An arginine on a surface helix is the landmark of this site. It is long and positively charged, with greasy neighbors further along the helix and an exposed strand close by. A binder here has to satisfy that charge, cover the greasy patch and line up with the strand. The target is a DDE-type integrase/transposase/recombinase from Kosmotoga sp. DU53, perhaps only one domain of it. The binder is a nanobody. Every structure here is modelled, and every effect on binding is a computed judgment, drawn from how a structure prediction model rated the interface; nothing was measured.

Target sequence: RKKLGYVRKYWPKQHHPVRRSTQHEIDRTGILWEADIKYITTIQEGNIALLDIIDVYSREIVGSYLGKSCKCKDFTRTLGRAMLYQETVPQLVRTDNGSLFTANYTREYFEKNEIIQEFGIKHHPDSQAFIESQHSNVQREFVAMNVFERAEDVYRKYQVYMDFYHNLRPHGSLKYMTPQAFKKQCNISLIQSVNA

Starting nanobody sequence: QVQLVESGGGLVQAGGSLRLSCAASGFTFSDYDMGWYRQAPGKEREFVAAISRKGYIKYYADSVKGRFTISRDNAKNTVYLQMNSLKPEDTAVYYCAVLDYPVFRGYYDYDYWGQGTQVTVSS

Predicted complex (target, then binder):
């Protein structure tokens, strides 16, 4: 039931041999998405906002936004487009405590879509480890390697970086697979399970 | 070579129904989300409805929820908008759109748009 919030926490009953509670039930795509905003300096247009939304399980960047600012409507539109493309509504979306994410408009959007909004815990970097790792990669591999004249330069170059990120960059947490290879392997496993 | 051809618009009395169609060509239709937008005279273009690539997820603007239904037929490369219980406020040019990949959005939005079809709802 999409409208009535099939976004809910699922904890399978454990039967002895495997402890799964420390994973927080993140065992597939569409459980937890993380969002954060980074500001990128350009020579001609000053700082511009880059929003990324990442699926914690697959490490896929499921949505992103570039603009002079990122306001509540920019975030919720980007999230909605990501849900549409991924054909899923995440159970949880984790963010920091920024004013954009704590605003009533954003909170109402999460309530309307029955998505649990979760805030990162101060002094607990593991609570945002995946989005922070992605943003650290963006700083090191993208921002530090470029000089940006204007927002269009950021847009064009980030398209190239995202292709590298998804198709060529291995992640230790994905057993050194790329996000695309990891997601493809998961889709093959799902097909075999259904056919069995 | 992307083409979007909307049809099915026209004049209809309030309370009536229309079905819009959008025939798509020049790209792999089943790889893209599709949407409908509308623009009334003197107003900004506004979102009406969207449908995911496989059709599992549909979104509607609050003003049309419960009255409009979006659907798609990937075999025919066509997206539809069934509009019921039409109101004079629904009068607008309706545009079909190919919704670009969502990985980098903003004022650099590269969605593709059709030329639109006029819907006029008389009282």
């Amino acid at each position: 039931r999409k409208k009535l919030g099939y976004v809910r926490k699922y904890w399978p009953k454990q039967h002895h041999p495997v402890r799964r509670s420390t994973q927080h039930e993140i065992d597939r795509t569409g459980i937890l998405w993380e969002a954060d905003i980074k500001y990128i300096t350009t020579i001609q247009e000053g700082n511009i906002a880059l929003l990324d939304i990442i699926d914690v399980y697959s490490r896929e960047i499921v949505g992103s936004y570039l603009g002079k600012s990122c306001k509540c409507k920019d975030f919720t539109r980007t999230l909605g487009r990501a849900m549409l493309y991924q054909e899923t509504v995440p159970q949880l979306v984790r963010t920091d405590n920024g004013s954009l994410f704590t605003a009533n408009y954003t909170r109402e959007y999460f309530e309307k879509n029955e998505i649990i909004q979760e805030f990162g815990i101060k002094h607990h970097p593991d609570s945002q480890a995946f989005i922070e790792s992605q943003h650290s990669n963006v700083q090191r591999e993208f921002v530090a390697m470029n000089v940006f004249e204007r927002a269009e330069d950021v847009y064009r170059k980030y398209q190239v970086y995202m292709d590298f990120y998804h198709n060529l960059r291995p992640h230790g947490s994905l057993k050194y697979m790329t996000p695309q290879a990891f997601k493809k392997q998961c889709n093959i496993s799902l097909i075999q399970s259904v056919n069995a | 070579q992307v083409q979007l051809v909307e049809s099915g618009g026209g004049l209809v009395q309030a309370g009536g129904s229309l079905r819009l169609s959008c025939a798509a060509s020049g790209f792999t239709f089943s790889d893209y989300d599709m949407g409908w937008y509308r623009q009334a005279p003197g107003k900004e273009r506004e979102f009406v409805a969207a449908i995911s690539r496989k059709g599992y997820i549909k979104y509607y603007a609050d003003s049309v929820k419960g009255r409009f239904t979006i659907s798609r037929d990937n075999a025919k490369n066509t997206v539809y908008l069934q509009m019921n219980s039409l109101k004079p406020e629904d009068t607008a040019v309706y545009y079909c759109a190919v919704l670009d990949y969502p990985v980098f959005r903003g004022y650099y939005d590269y969605d593709y748009w059709g030329q639109g079809t006029q819907v006029t709802v008389s009282s």

Both chains are numbered sequentially, so nanobody positions don't follow an antibody scheme. The landmark is target R81. In the starting model, binder D111 forms a salt bridge with it, binder L99 lies against it, and binder R105 sits near it with the same charge. CDR2 covers target L84, Y85 and E87, while CDR3 runs beside the target strand from S64 to G67. The starting nanobody is the first current lead. Each candidate changes the current lead, and replaces it only if predicted to bind better.

Problem: Binder L99, in CDR3, rests its greasy side chain on target R81. The candidate makes one change, L to K at position 99. What does a positive charge do here?

Solution: Predicted binding is weaker, and the lead stays. The model settles on no pose it trusts, so new contacts can't be read. A likely reason is that lysine brings a second positive charge towards R81.

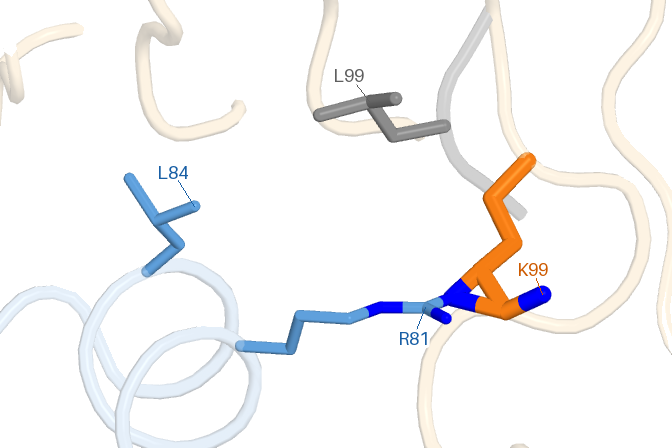
Binder L to K at position 99, in orange over the old gray side chain, with target R81 and L84 in blue. Dashes in these pictures mark polar contacts in a single prediction; the text follows the consensus of the predictions, so the two can differ.

Problem: Two changes come together: D to W at position 33 and I to Y at position 57. Binder D33, in CDR1, touches target L84 and Y85, and its side chain H-bonds to the Y85 backbone. Binder I57, in CDR2, covers L84, E87 and T88. Is there room for two large aromatics?

Solution: The pair is expected to hurt binding badly, and the lead is kept. Neither new residue has a reliable modelled position. Both side chains are much bulkier than the old ones, so crowding is a fair guess, but the blame can't be divided.

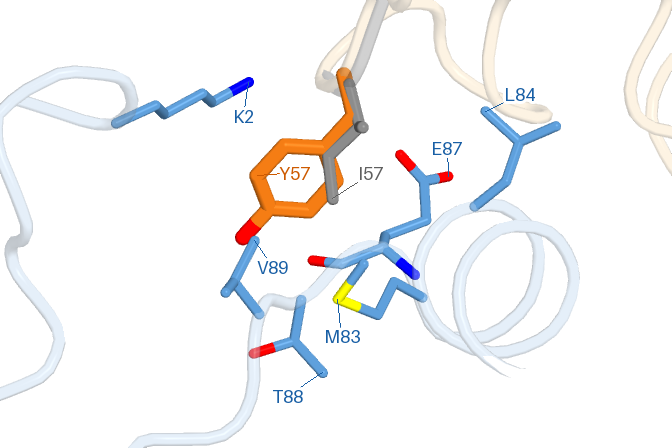
Binder I to Y at position 57, laid onto the earlier pose, beside target L84, E87 and T88.

Problem: This candidate changes S to T at position 52 and P to I at position 102. Binder S52, in CDR2, touches target L84 and E87 and H-bonds to E87. Binder P102, in CDR3, pairs backbone to backbone with S64 and lies against R81, A82 and Y85. Can both be swapped for branched side chains?

Solution: Predicted affinity decreases, so the lead doesn't change. The pose shifts. T52 keeps only L84, while I102 moves to S64, Y155 and Q159 without the backbone pairing. Neighboring V103 now pairs with the L66 backbone, but K54 loses its packing against E87. The lost polar contacts probably outweigh the gains, though neither change can be singled out.

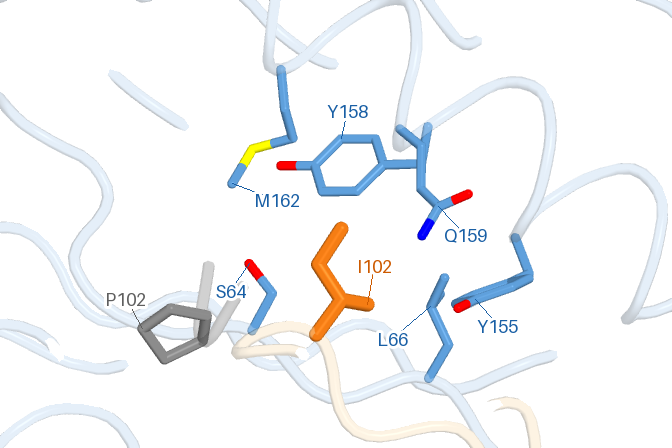
Binder P to I at position 102 in the new pose, with the old binder laid over it, near target S64, Y155 and Q159.

Problem: Binder R53, in CDR2, lies against target Y85 and its side chain H-bonds to the Y85 backbone. The one change is R to W at position 53. Would a flat aromatic suit a tyrosine neighbor better?

Solution: The change is computed to be strongly unfavorable, and the lead remains. No dependable pose comes back. Tryptophan is bulky and carries no charge, so it may fit poorly where a slender, polar side chain sat.

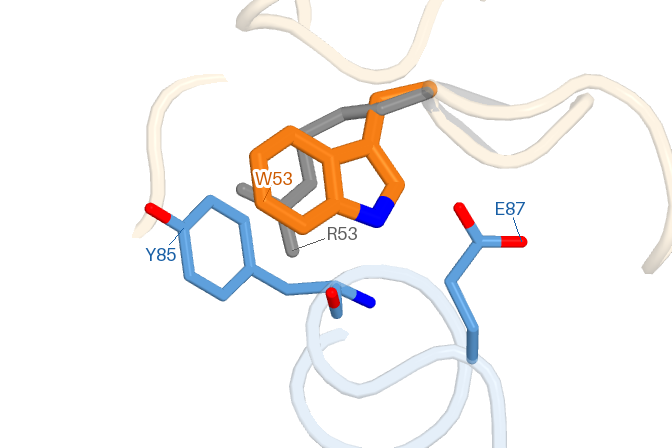
Binder R to W at position 53, laid onto the earlier pose, with target Y85 and E87.

Problem: Two CDR3 changes arrive together: L to E at position 99 and Y to F at position 107. Binder L99 rests on target R81, and binder Y107 lies over G67, K68 and A151. Does a negative charge facing R81 help, and does Y107 need its hydroxyl?

Solution: The combination is predicted to diminish binding, and the lead stands. The model is unsure where either residue goes. Glutamate could attract R81 but gives up leucine's greasy surface, and phenylalanine gives up a polar group; which matters more can't be told from the pair.

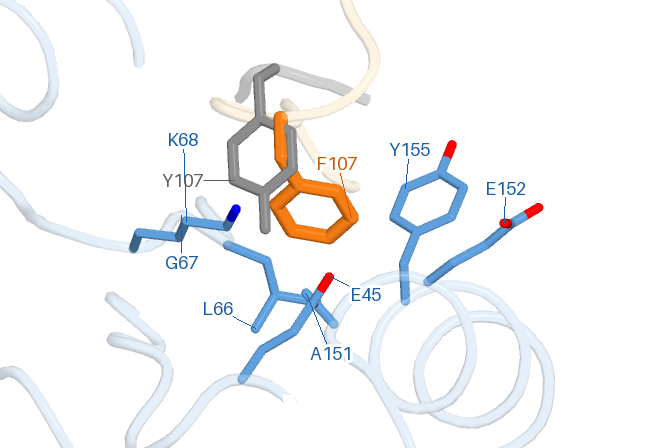
Binder Y to F at position 107, near target G67, K68 and A151.

Problem: Position 99 again, with a single change, L to G. Binder L99 still covers target R81 in the current lead. What if the side chain is simply removed?

Solution: Predicted binding is far weaker, and the lead holds. There is no trustworthy pose to inspect. Glycine has no side chain to cover R81 and makes the loop more flexible, either of which could explain the loss.

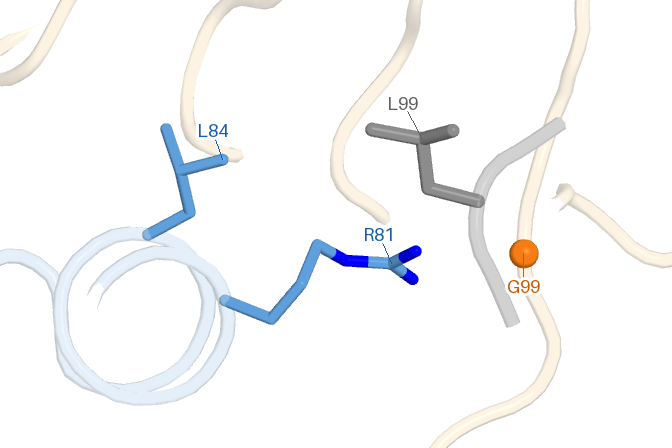
Binder L to G at position 99, with target R81 and L84.

Problem: R to W at position 53 is paired here with G to L at position 106. Binder R53 holds the Y85 backbone through its side chain. Binder G106, in CDR3, only grazes target Y65 and L66. Could a leucine there add greasy contact?

Solution: Together the changes are expected to hurt a great deal, and the lead carries on. Neither side chain is placed with confidence. W53 had the same large penalty alone, so it may account for this one; the effect of L106 stays hidden.

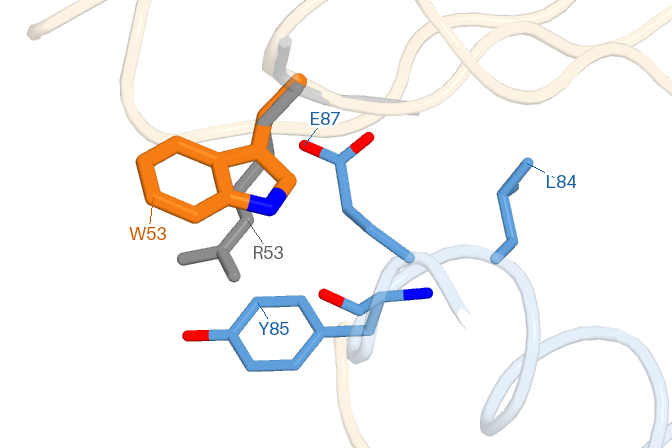
Binder R to W at position 53 from the paired candidate, laid onto the earlier pose, with target L84, Y85 and E87.

Problem: The changes are R to L at position 53 and Y to R at position 107. Binder R53 touches target Y85 by packing and H-bond, and binder Y107 covers G67, K68 and A151. Can one arginine go and another appear elsewhere?

Solution: Predicted affinity decreases sharply, leaving the lead in place. The contacts can't be read for lack of a firm pose. R107 would bring positive charge close to target K68, a plausible cause, but L53 may share in it.

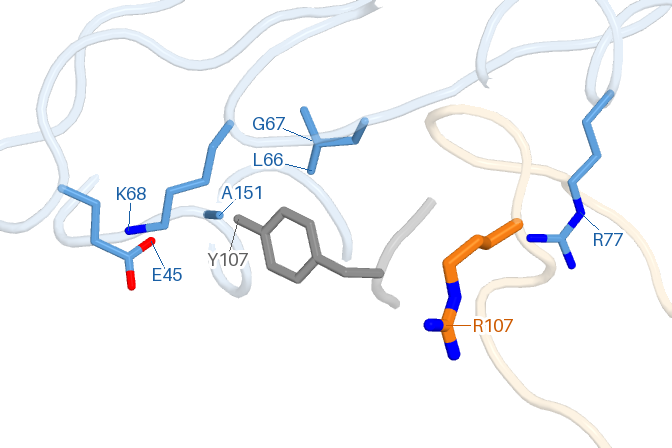
Binder Y to R at position 107, laid onto the earlier pose, near target G67, K68 and A151.

Problem: Two neighbors in CDR2 change: R to W at position 53 and K to I at position 54. Binder R53 holds target Y85, while binder K54 lies against E87 and H-bonds to it through its own backbone. Is a greasier CDR2 an improvement?

Solution: The pair is computed to be very unfavorable, and the lead is unchanged. Again the modelled pose is too uncertain to interpret. Losing lysine's positive charge beside E87 may add to the trouble, but W53 was already costly alone.

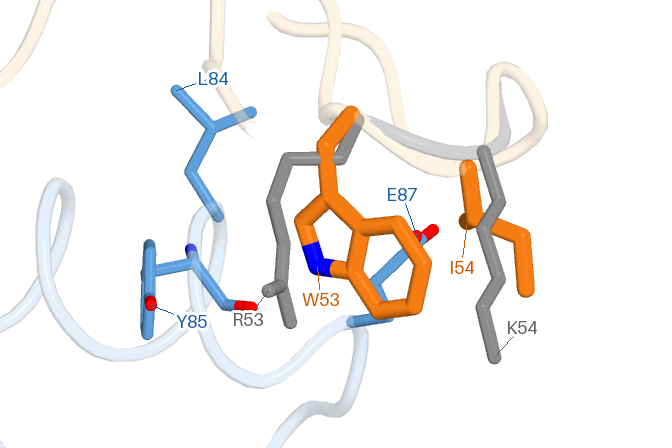
Binder R to W at position 53 and K to I at position 54, laid onto the earlier pose, with target Y85 and E87.

Problem: Binder Y56, in CDR2, sits at the rim and just brushes target E87. The change is Y to F at position 56, which removes one hydroxyl. Does it matter?

Solution: Predicted binding is essentially unchanged, so the lead is kept. F56 brushes E87 just as Y56 did. A polar group with no partner in the interface is probably cheap to lose.

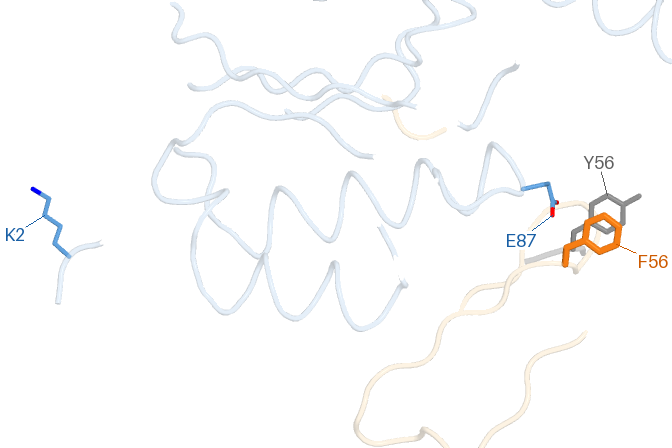
Binder Y to F at position 56, near target E87.

Problem: This candidate combines Y to W at position 59 with R to F at position 105. Binder Y59, in CDR2, covers target M83 and L84. Binder R105, in CDR3, sits near R81 with the same positive charge. What do two aromatic changes do?

Solution: Predicted binding is stronger, and this candidate becomes the current lead. W59 keeps M83 and L84 and reaches N113, while F105 settles on L66, Y155 and Q159. The pose shifts, and F104 now pairs with the L66 backbone. Trading a repelled charge for a greasy contact is a likely benefit, but the two changes aren't separated.

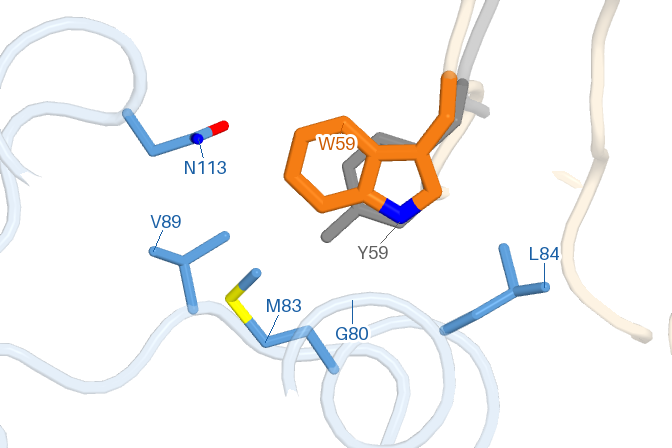
Binder Y to W at position 59, with target M83, L84 and N113.

Problem: Starting from the new lead, the changes are Y to I at position 108 and D to S at position 111, both in CDR3. Binder Y108 now has no lasting contact with the target, while binder D111 holds R81 in a salt bridge. Can both be simplified?

Solution: The pair is predicted to diminish binding, and it isn't carried forward. S111 only skims R81, I108 still touches nothing steadily, and F105 loses Q159, although Y110 gains Y155. Serine has no charge to offer R81, which probably matters, even if the paired change leaves some doubt.

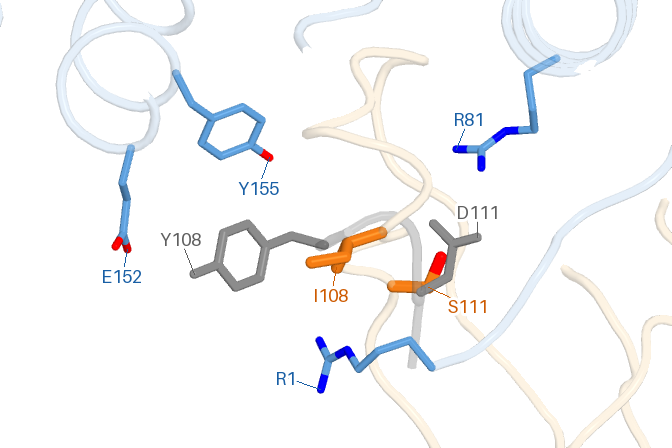
Binder Y to I at position 108 and D to S at position 111, with target R81 and Y155.

Problem: Binder W59 covers target M83 and L84 and reaches N113. The single change is W to F at position 59, a smaller aromatic. Is the extra reach worth keeping?

Solution: The change is computed to be favorable, and F59 enters the lead. It gives up N113 but rests on G80, M83 and L84. Y37 gains an H-bond to R81, while D100 and Y101 each lose an H-bond. The smaller ring may simply fit the helix better.

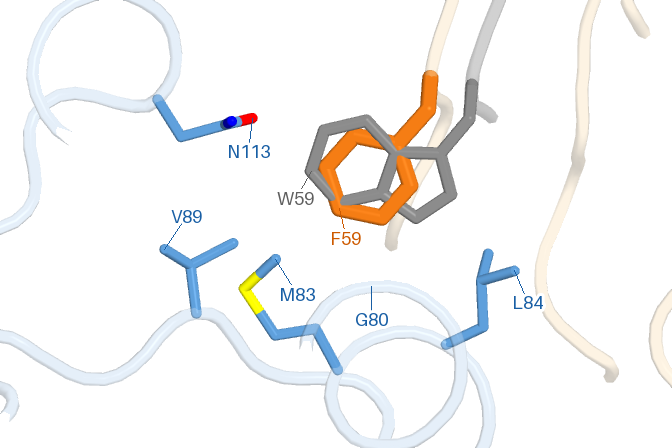
Binder W to F at position 59, against target G80, M83 and L84.

Problem: L to E at position 99 returns, this time alone and in the updated lead. Binder L99 still lies on target R81. Does opposite charge beat greasy cover?

Solution: It is expected to hurt severely, so the lead stays. E99 does form a salt bridge with R81. Yet the pose shifts: F104 loses T78 and R81, and F105 loses Q159. One new charge pair seems not to repay the lost packing.

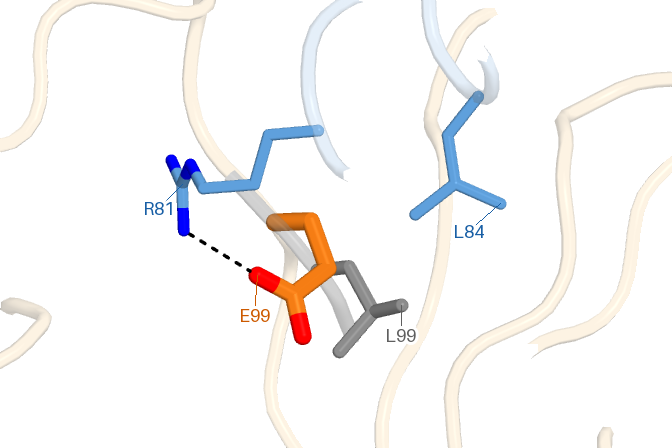
Binder L to E at position 99, with target R81 and L84.

Problem: The changes are K to N at position 54 and P to I at position 102. Binder K54 packs against target E87 and H-bonds to it through its backbone. Binder P102 lies among G63, R81, A82 and Y85 and pairs with the S64 backbone. Is this CDR3 position more tolerant in the newer lead?

Solution: Predicted binding drops heavily, and the lead is retained. N54 keeps both E87 contacts, and R53 even gains a salt bridge with E87. I102, however, touches only M162 and loses the S64 pairing as the pose shifts. That lost anchoring is the likelier cause, though the changes were made together.

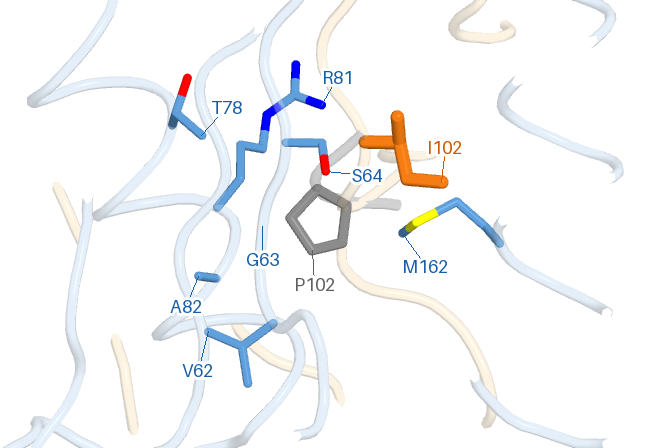
Binder P to I at position 102, near target S64, R81, A82 and M162.

Problem: Binder D100, in CDR3, barely reaches target R81 in the current lead. The change is D to T at position 100. Is its negative charge useful this close to an arginine?

Solution: No real difference is predicted, and the lead stays. T100 grazes R81 in the same way, and only F105's contact with Q159 disappears. The charge was probably too loosely engaged to count for much.

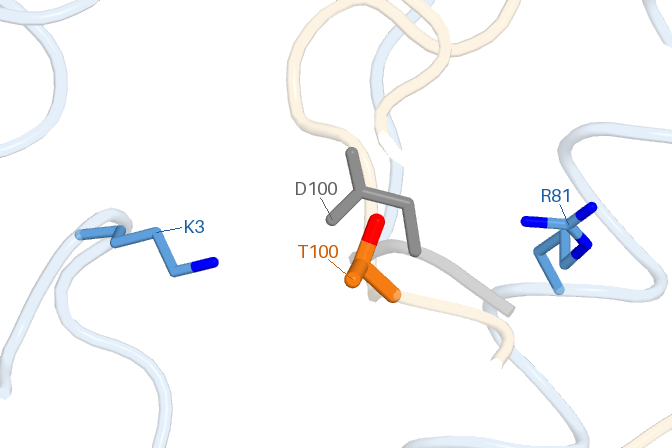
Binder D to T at position 100, with target R81.

Problem: Two changes to valine come together, D to V at position 33 and F to V at position 104. Binder D33 touches target L84 and H-bonds by its side chain to the Y85 backbone, but sits near E87 with the same charge. Binder F104 pairs with the S64 and L66 backbones and covers Y65, T78 and R81. Are smaller, greasy side chains enough?

Solution: The pair is predicted to boost binding, and it becomes the current lead. V33 covers L84 and Y85 and H-bonds to Y85 through its own backbone. V104 keeps the strand pairing, Y65 and T78, but not R81. D100 gains H-bonds to R81 and Y155, while Y37 loses its own to R81. Relief of the repulsion near E87 is one plausible gain; the share of each change is unknown.

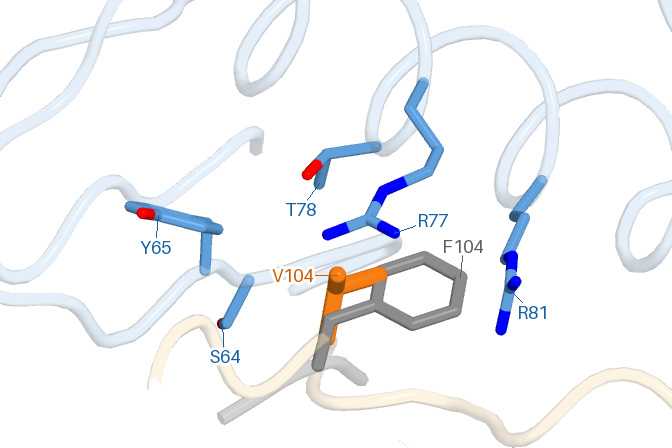
Binder F to V at position 104, near target S64, Y65, T78 and R81.

Problem: Binder R53 packs against target Y85, H-bonds to the Y85 backbone by its side chain, and H-bonds to E87 by its own backbone. The change is R to N at position 53. Can a short polar residue stand in?

Solution: Predicted affinity hardly moves, so the lead keeps R53. N53 retains only the backbone H-bond to E87. The side chain's links to Y85 therefore seem to add little here, and the contacts don't show what makes up for them.

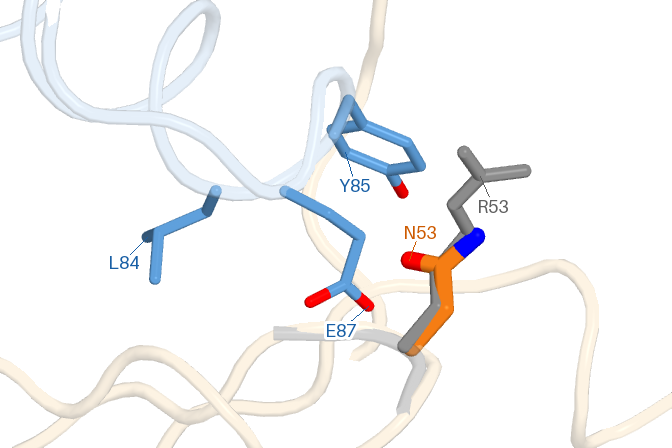
Binder R to N at position 53, with target Y85 and E87.

The overall best is the lead that took in the two valines. It differs from the start by V33, F59, V104 and F105, and its predicted binding is far stronger.

Best design sequence: QVQLVESGGGLVQAGGSLRLSCAASGFTFSDYVMGWYRQAPGKEREFVAAISRKGYIKFYADSVKGRFTISRDNAKNTVYLQMNSLKPEDTAVYYCAVLDYPVVFGYYDYDYWGQGTQVTVSS

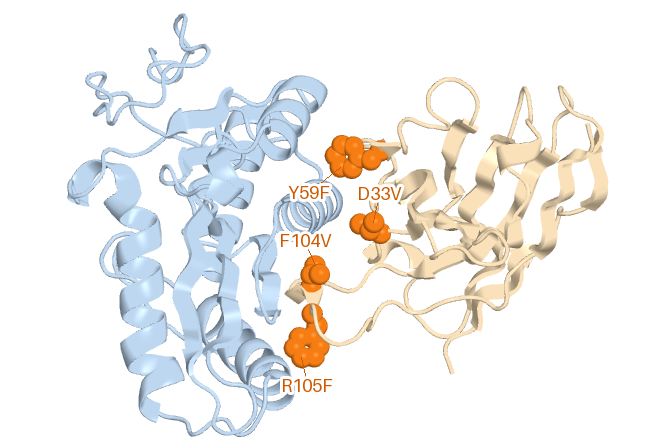
The whole modelled complex, target pale blue and nanobody pale orange, with the side chains that differ from the start shown as orange spheres.

What do the predictions favor against this target? Around R81, they favor a greasy residue at binder position 99: lysine, glycine and glutamate all lose there, even though glutamate wins a salt bridge. The negative charge is better supplied by D111, whose loss, together with Y108, is predicted to weaken binding. D100 can become threonine at no clear cost.

Along the target strand, the aim is to keep CDR3 paired backbone to backbone with S64 and L66. P102 looks worth keeping, since isoleucine fails in both pairs that include it. V104 and F105 belong to the best design, as a compact greasy residue and an aromatic over L66 and Y155, but each arrived with a partner change. Y107 is best left alone, with the same caution: phenylalanine and arginine were tried only in losing pairs.

On the helix, position 59 wants an aromatic facing M83 and L84, and phenylalanine is favored over tryptophan. Position 33 appears to suit a small greasy residue, while tryptophan there was tried only beside another bulky change. At position 53, tryptophan is to be avoided, but arginine and asparagine are predicted to serve about equally well. Position 56, at the rim, gives little return.

In short, the predictions favor compact greasy contacts on the helix, an unbroken pairing with the strand, and one well-placed negative charge for R81. They advise against positive charge near R81 and against bulky side chains forced into CDR2.